The starting design is a 66-residue minibinder that rests its first and third helices against a MerR family transcriptional regulator from Actinomycetes. All structures and binding effects described here are computed, not measured.

Target sequence: MRIGELSKATGVSSRALRYYEQQGLLRSERRPNGYREYAPESAEVVAFVQDMFHAGLSSDVIRDILPCAGDEHPRGDCAELLTRVRQIRDELVRQEHRIAERRRRLDAYLAYGYGARQLPAHAGAVR

Starting design: PPTSPSQAFFAAYGLILDFFRRRRENGIGTDADLERTAARARRIMEKHMSPERAEALAEFLIAIFE

Predicted complex (target, then binder):
Amino acid sequence: MRIGELSKATGVSSRALRYYEQQGLLRSERRPNGYREYAPESAEVVAFVQDMFHAGLSSDVIRDILPCAGDEHPRGDCAELLTRVRQIRDELVRQEHRIAERRRRLDAYLAYGYGARQLPAHAGAVR
Amino acid sequence: PPTSPSQAFFAAYGLILDFFRRRRENGIGTDADLERTAARARRIMEKHMSPERAEALAEFLIAIFE
């Protein structure tokens, strides 16, 4: 299919599709007339790639996953995928910790700020 | 039905995505339900790829959508 047909089928802009190709996440065949054609499976790949970007994954991570999920990796040893999965999980754990710490600090501020003393000298200042 | 590793992966992807979408939107789906969905996703992929590859991909998909 042509890029316009793929864009319509996926809801992904032609600009984003070209970016995916530039990043090595999407493949096309270049015709002598300059047009790009995409395999029938490309719509599923595009939907997956879009979801992975929305989940916050980098193009590098997505590029490592695609060969293990595809048919075109005849020597597909997924040892690197397992390493990448662990790295992603570890990063998610670190992000959860950072978010929980930030919330804990805000909770302490709100508890202290609402239950603690007011600064008497400036409490009634007109705005 | 899946006839290739790629088709099996996208079938498994659809199952896991659908589970988390329903949980997020409707509050439906226990952790036991997730374990059953993951097992089903692995079984679909294992018909077309190694058990190790299927497990890695299923764990990856769960980590992404959880």
């Amino acid at each position: 299919m042509r890029i316009g047909e793929l864009s319509k089928a996926t809801g992904v802009s032609s600009r984003a599709l070209r970016y995916y190709e530039q990043q090595g996440l999407l493949r096309s065949e270049r015709r002598p007339n300059g047009y790009r054609e995409y395999a029938p499976e490309s719509a599923e790949v595009v939907a997956f790639v879009q979801d992975m970007f929305h989940a916050g994954l980098s193009s590098d991570v997505i590029r490592d996953i695609l060969p293990c999920a595809g048919d075109e990796h005849p020597r597909g040893d997924c040892a690197e995928l397992l390493t990448r999965v662990r790295q992603i999980r570890d990063e998610l754990v670190r992000q959860e910790h950072r978010i929980a710490e930030r919330r804990r600090r805000l909770d302490a501020y709100l508890a202290y700020g609402y239950g603690a003393r007011q600064l008497p000298a400036h409490a009634g200042a007109v705005r | 039905p899946p006839t290739s590793p790629s088709q099996a992966f996208f079938a498994a992807y659809g199952l896991i995505l659908d589970f988390f979408r329903r949980r997020r939107e409707n509050g439906i789906g226990t952790d036991a339900d997730l374990e059953r969905t993951a097992a089903r996703a692995r079984r679909i992929m294992e018909k077309h790829m190694s058990p190790e590859r299927a497990e890695a991909l299923a764990e990856f998909l769960i980590a992404i959508f959880e």

On helix 1, binder F9, F10 and Y13 gather around target F48, and Y13 hydrogen bonds to target D51. Binder S4, S6 and R53 hold the target's C68 to D71 stretch through hydrogen bonds. Helix 3 covers a largely nonpolar surface, with binder A56 against target L81 and L82, and binder F60, I64 and F65 around target M52. Each candidate is compared with the baseline, the best design up to that point.

The first candidate combines F60I and A63L on helix 3 and is predicted to bind more tightly. Binder F60 reaches target F48, M52, L57, I65, V85 and I88, whereas the smaller I60 sits on L81, L82 and V85. Binder A63 only grazes target L92, but L63 lies against V85 and R86, and binder E66 gains a salt bridge to target R89. Aliphatic side chains may fit this target helix better, though their separate effects are unknown. Both enter the baseline.

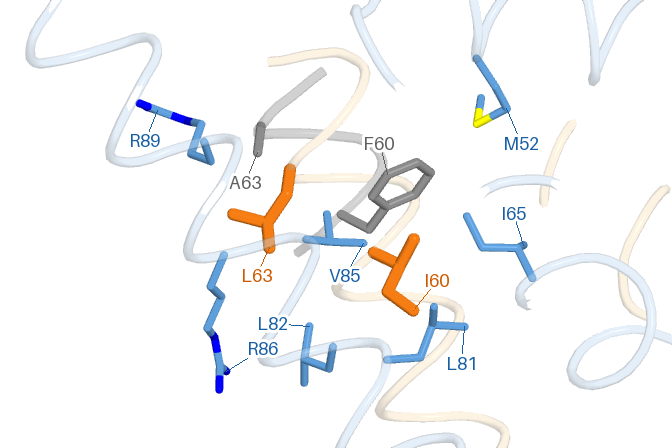
F60I and A63L are shown near target M52, L81, L82, V85 and R86, with old side chains in gray, new ones in orange and target residues in blue. In every panel, a dashed line is a polar contact in that particular model; some don't hold up in repeat predictions, and the text doesn't count them.

With S6A and F65L, the design comes out behind in the prediction. In the baseline, binder S6 hydrogen bonds to target D51's distant neighbor in the site, D71, through both backbone and side chain, while binder F65 touches target D51 and M52. Alanine lacks the hydroxyl and leucine offers less surface, but the candidate cannot be placed reliably, so the cause is uncertain.

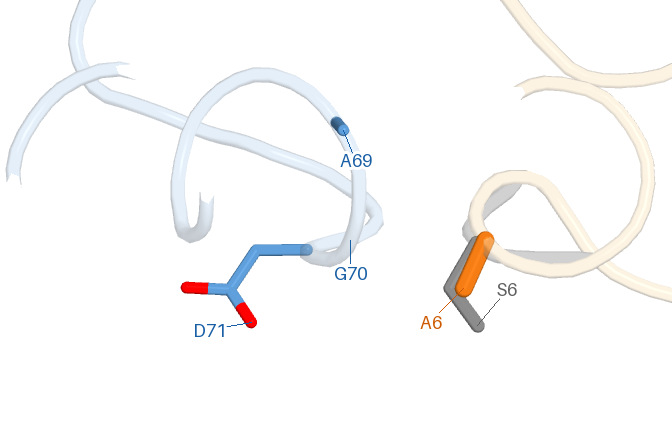
S6A is shown beside target A69, G70 and D71.

L63I leaves predicted binding about the same. The isoleucine keeps the contact with target V85 and trades R86 for R89, suggesting that either branching pattern suits this part of helix 3. The baseline retains leucine.

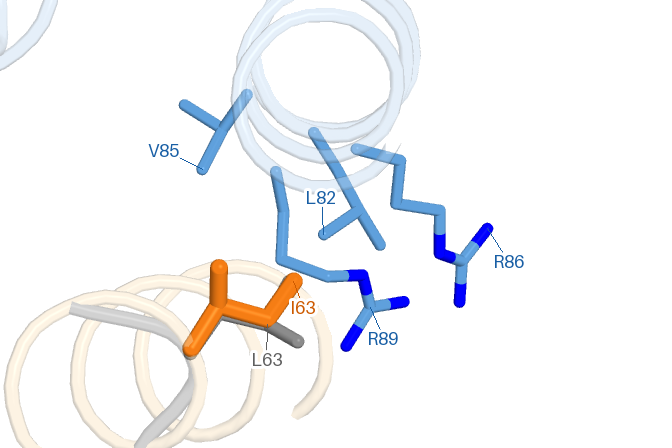
L63I appears with target L82, V85, R86 and R89.

A candidate carrying S6N and F9Y on helix 1 is expected to be a weaker binder. It enlarges the serine next to target G70 and D71 and adds a hydroxyl to the ring that lies on target F48 and A69. Either could disturb a close fit, but there is no dependable model of the complex to distinguish them.

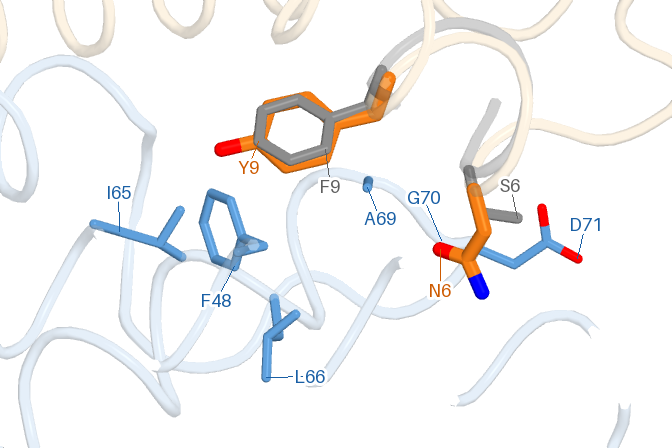
F9Y and S6N are drawn near target F48, A69, G70 and D71.

Pairing F9Y with L63F puts the design far behind in the prediction. Binder F9 normally meets target F48 and A69, and binder L63 meets V85 and R86; the new contacts are unresolved. A rigid ring at position 63 may be too bulky where leucine and isoleucine both fit, although its effect cannot be separated from that of F9Y.

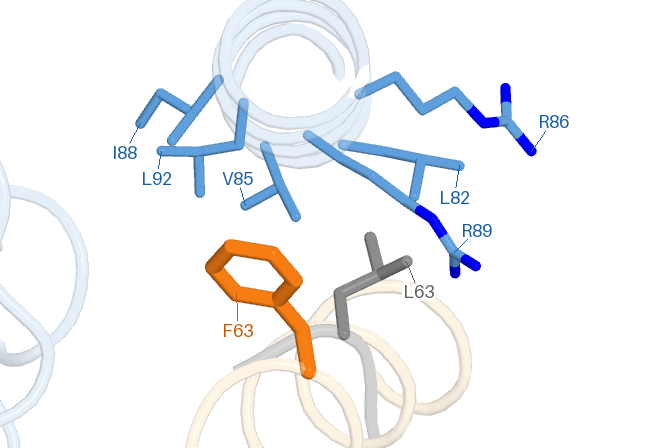
L63F is shown among target L82, V85, R86, R89 and L92.

F65L alone is predicted to bind more weakly. The phenylalanine near the end of helix 3 covers target D51 and M52, while leucine only brushes M52. Binder L63 picks up target R89, but this apparently does not make up for the lost reach of the ring. F65 stays.

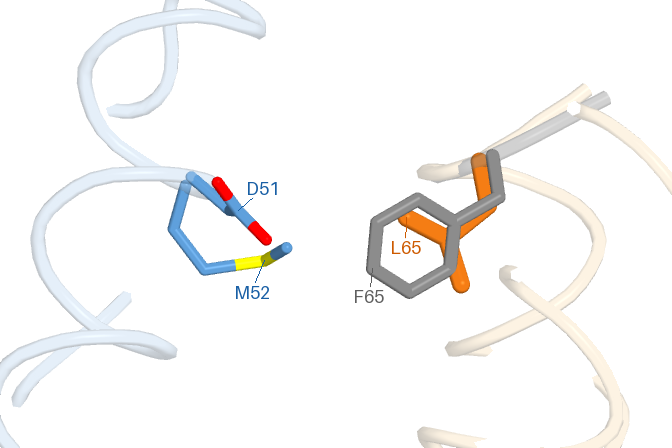
F65L appears beside target D51 and M52.

S6N on its own also comes out behind in the prediction. Asparagine preserves the backbone hydrogen bond to target D71 but loses the side-chain bond and the contact with G70, and binder R53 no longer leans on target C68. The compact serine seems better suited to this close approach to the target loop.

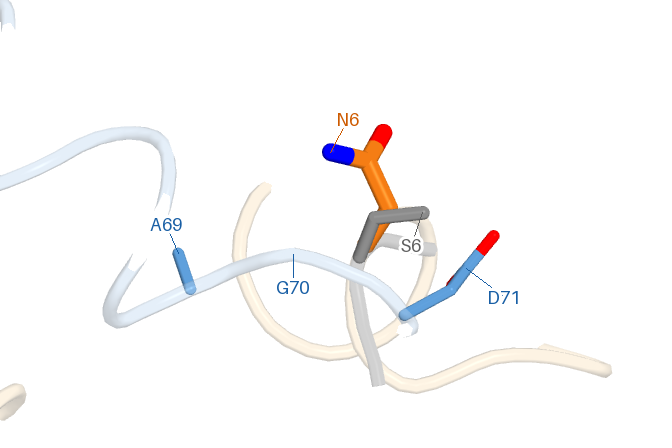
S6N is drawn with target A69, G70 and D71.

Together, F9M and E59R are expected to give a weaker binder. Methionine touches the same target residues as the phenylalanine, F48 and A69. On helix 3, binder R59 still touches target L82 but brings a positive charge close to target R86. Repulsion is a plausible cause, though losing the aromatic ring at position 9 may also matter.

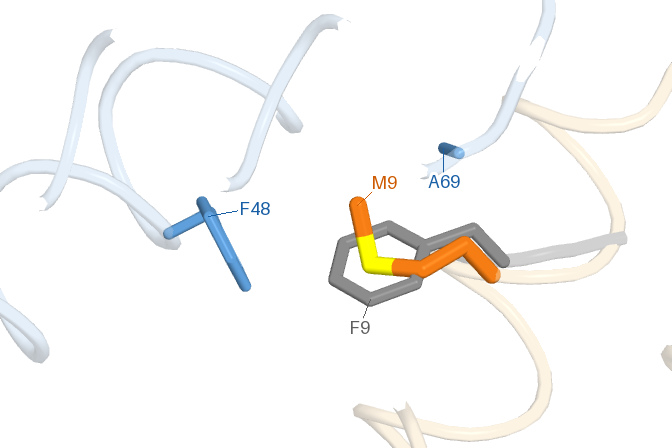
F9M is shown against target F48 and A69.

The candidate with F10Y and I64T is predicted to bind much more tightly. On helix 1, Y10 keeps the phenylalanine's contacts with target E44, V45 and F48. On helix 3, T64 stays on target M52 and exchanges target L57 for A55, while the binder's own L57 loses touch with target A69. These modest shifts neither explain so large a gain nor show which substitution supplies it. Both are carried forward.

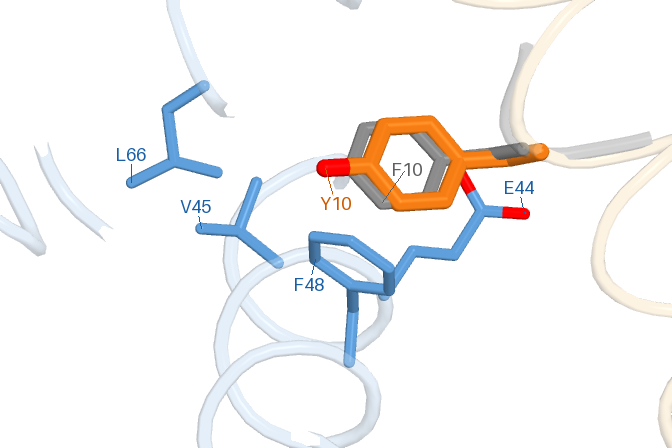
F10Y appears with target E44, V45, F48 and L66.

Y13R comes out ahead in the prediction. The tyrosine on helix 1 touches target F48 and hydrogen bonds to D51; arginine lies along A47 and F48 and forms a salt bridge with D51. Its long stem and charged tip probably suit a nonpolar patch bordered by an acid. Elsewhere, binder T64 gains contact with target D51, and binder I60 loses target V85. R13 joins the baseline.

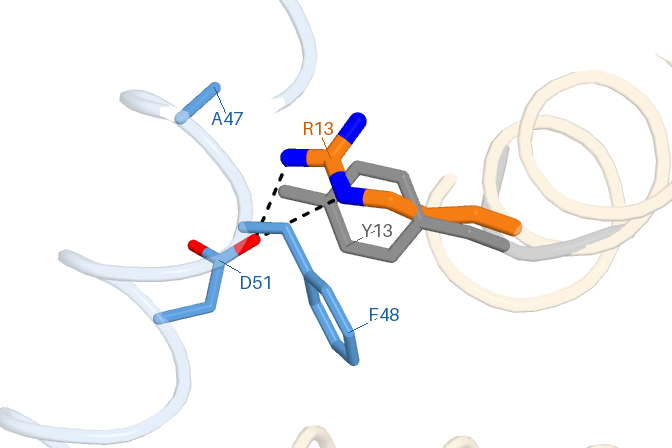
Y13R is shown with target A47, F48 and D51.

Combining Y10T with E66W yields what is expected to be a much weaker binder. Binder Y10 spans target E44, V45 and F48, whereas the short threonine scarcely reaches E44. At the binder's C terminus, tryptophan gives up the salt bridge to target R89 and finds no lasting partner. Binder R13 also slips off target A47 and F48. The losses on both sides of the interface appear to outweigh gains elsewhere, such as binder I60 returning to target V85.

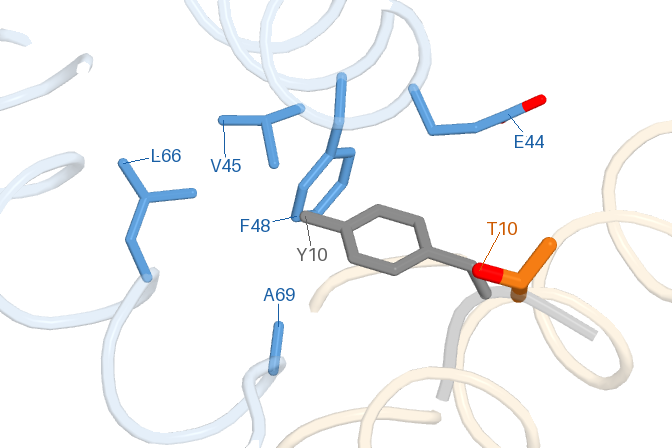
Y10T is drawn near target E44, V45 and F48.

With F9Q and T64K, the design is predicted to bind far more weakly. Glutamine replaces the ring on target F48 and A69, and lysine puts a long, charged chain where threonine meets target D51 and M52. Both may be too polar for these sites, but the modelled arrangement is too uncertain to confirm this.

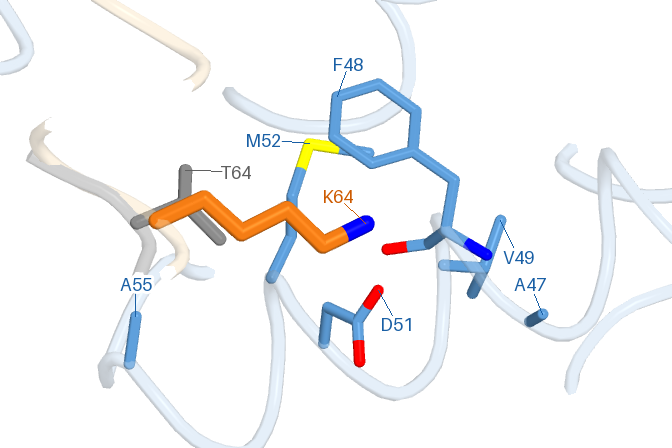
T64K is shown near target F48, D51, M52 and A55, with the candidate laid onto the baseline's pose.

A56V and E59D, both on helix 3, make no appreciable difference to predicted binding. Valine adds target A79 to the alanine's contact with C78, and aspartate keeps target L82 while forming a salt bridge with R86. The added contacts bring no evident net benefit, and neither substitution is kept.

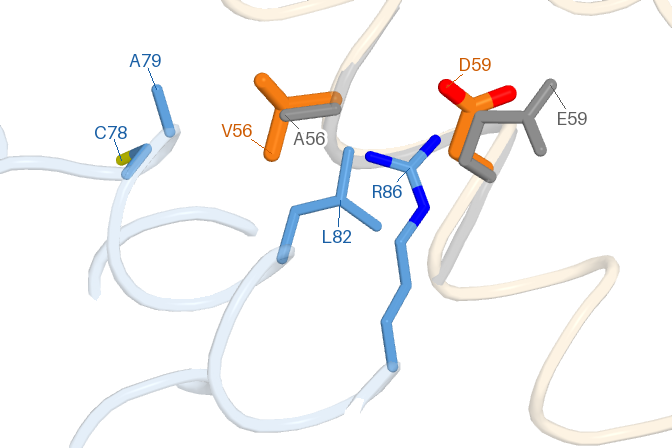
A56V and E59D appear with target C78, A79, L82 and R86.

N26L comes out about level with the baseline in the prediction. Neither asparagine nor leucine makes a persistent contact with the target from this part of helix 1, which probably explains the indifference. N26 remains.

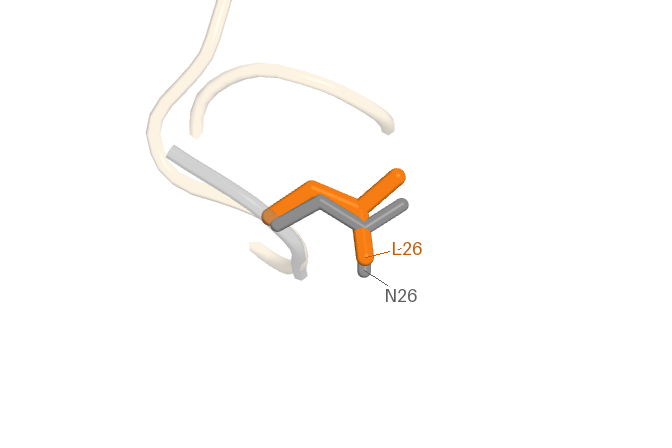
N26L is shown with no target residue close enough to be drawn.

T64R is expected to be a far weaker binder. The threonine sits against target D51 and M52, and no trustworthy placement emerges with arginine. Although the nearby acid might seem to invite a positive charge, this result and the lysine candidate suggest that the site accommodates long, charged side chains poorly.

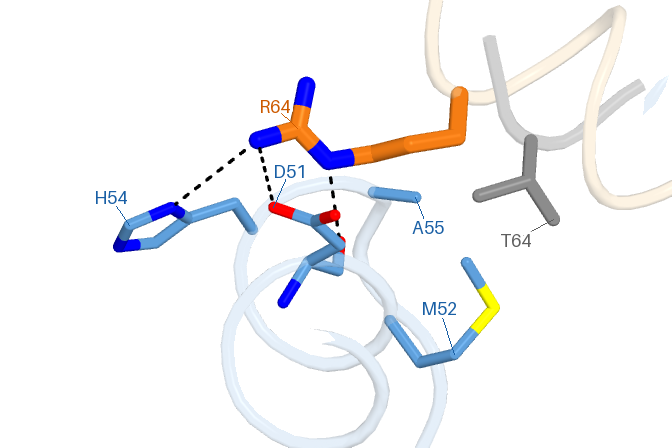
T64R is drawn beside target D51, M52, H54 and A55.

T64I, which restores the starting residue, is predicted to bind more tightly and enters the baseline. Isoleucine retains target D51 and M52 and adds F48 and A55. It branches like threonine but is wholly nonpolar, which probably suits this mostly hydrophobic patch. The result also suggests that F10Y drove the earlier gain when paired with I64T, although position 13 has changed in between.

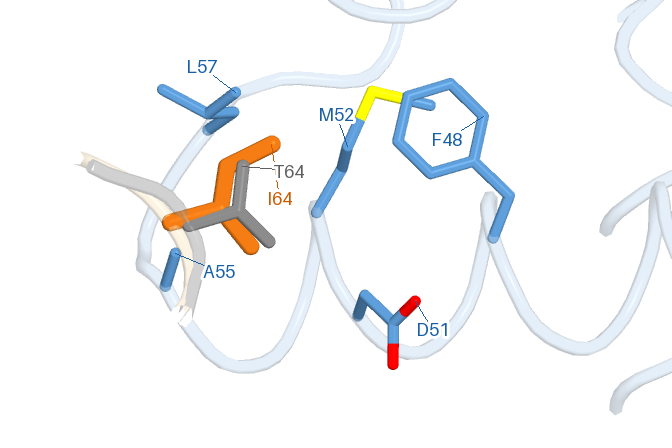
T64I appears among target F48, D51, M52, A55 and L57.

R13Q falls far behind in the prediction. Arginine lies along target A47 and F48 and pairs with D51, whereas glutamine is shorter and cannot form a salt bridge. It also lacks the broad ring of the earlier tyrosine. Lost charge and lost surface are both plausible causes, though the candidate's position on the target is unresolved.

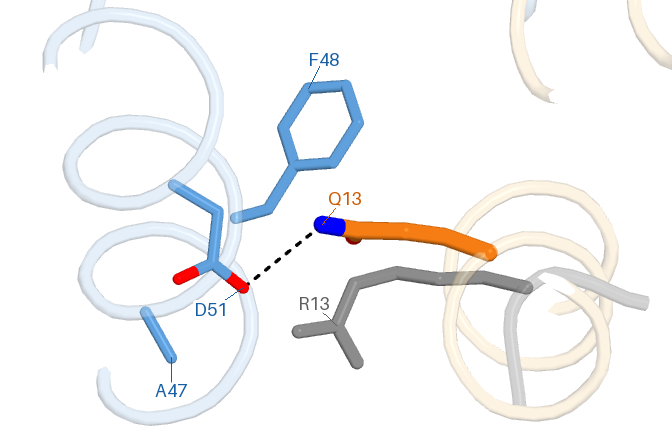
R13Q is shown near target A47, F48 and D51.

The candidate bearing S6P and F65D is predicted to bind much more weakly. Proline still touches target G70 but has no backbone NH, and the hydrogen bond to D71 disappears. So do the bonds from binder S4 to target D71 and from binder R53 to target G70. Binder D65 loses the phenylalanine's contact with target D51, perhaps through charge repulsion. Either substitution could be responsible, and a new salt bridge from binder E59 to target R86 does not compensate.

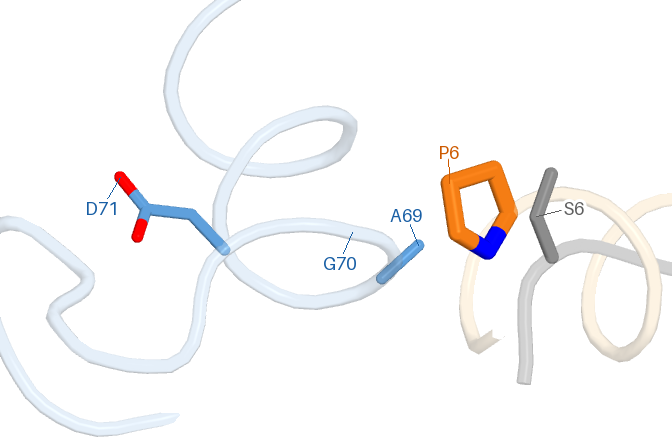
S6P is drawn with target A69, G70 and D71.

The best design overall carries F10Y, Y13R, F60I and A63L, with isoleucine again at position 64. It is predicted to bind much more tightly than the starting design, and its interface is modelled with confidence.

Final design: PPTSPSQAFYAARGLILDFFRRRRENGIGTDADLERTAARARRIMEKHMSPERAEALAEILILIFE

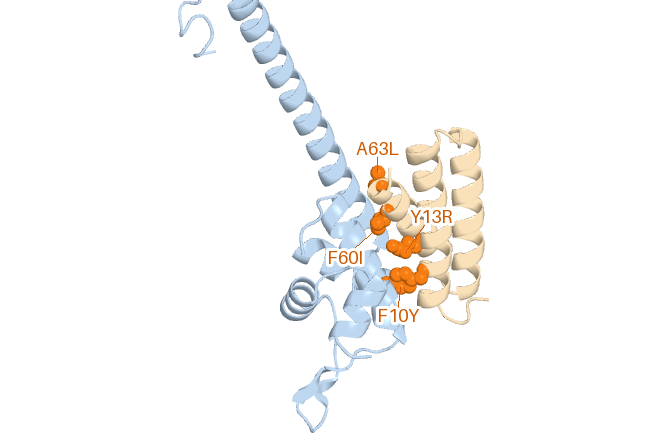
The whole final complex is shown with the target in pale blue, the binder in pale orange and the side chains that differ from the start as orange spheres.

The predictions favor a binder that surrounds target F48 with large side chains and places complementary charges at the edges of the nonpolar surface. On helix 1, that means tyrosine at position 10, across target E44, V45 and F48, and arginine at 13, paired with target D51. Phenylalanine is the best-supported choice at 9, although it is only ever replaced alongside another substitution. Serine at 6 suits the target's G70 and D71 loop, which binder S4 and R53 also hold through hydrogen bonds.

On helix 3, the predictions favor aliphatic residues: isoleucine at 60 together with leucine or isoleucine at 63 along the target's L81 to R89 stretch, and isoleucine at 64 over target F48, M52 and A55. Phenylalanine at 65 and a glutamate at 66 facing target R89 complete the interface. Single substitutions argue against asparagine at 6, glutamine at 13, arginine at 64 and leucine at 65, and rank threonine below isoleucine at 64. Paired substitutions suggest, less firmly, avoiding proline at 6, a short side chain at 10, a positive charge at 59, an aromatic ring at 63 or 66, and an acid at 65.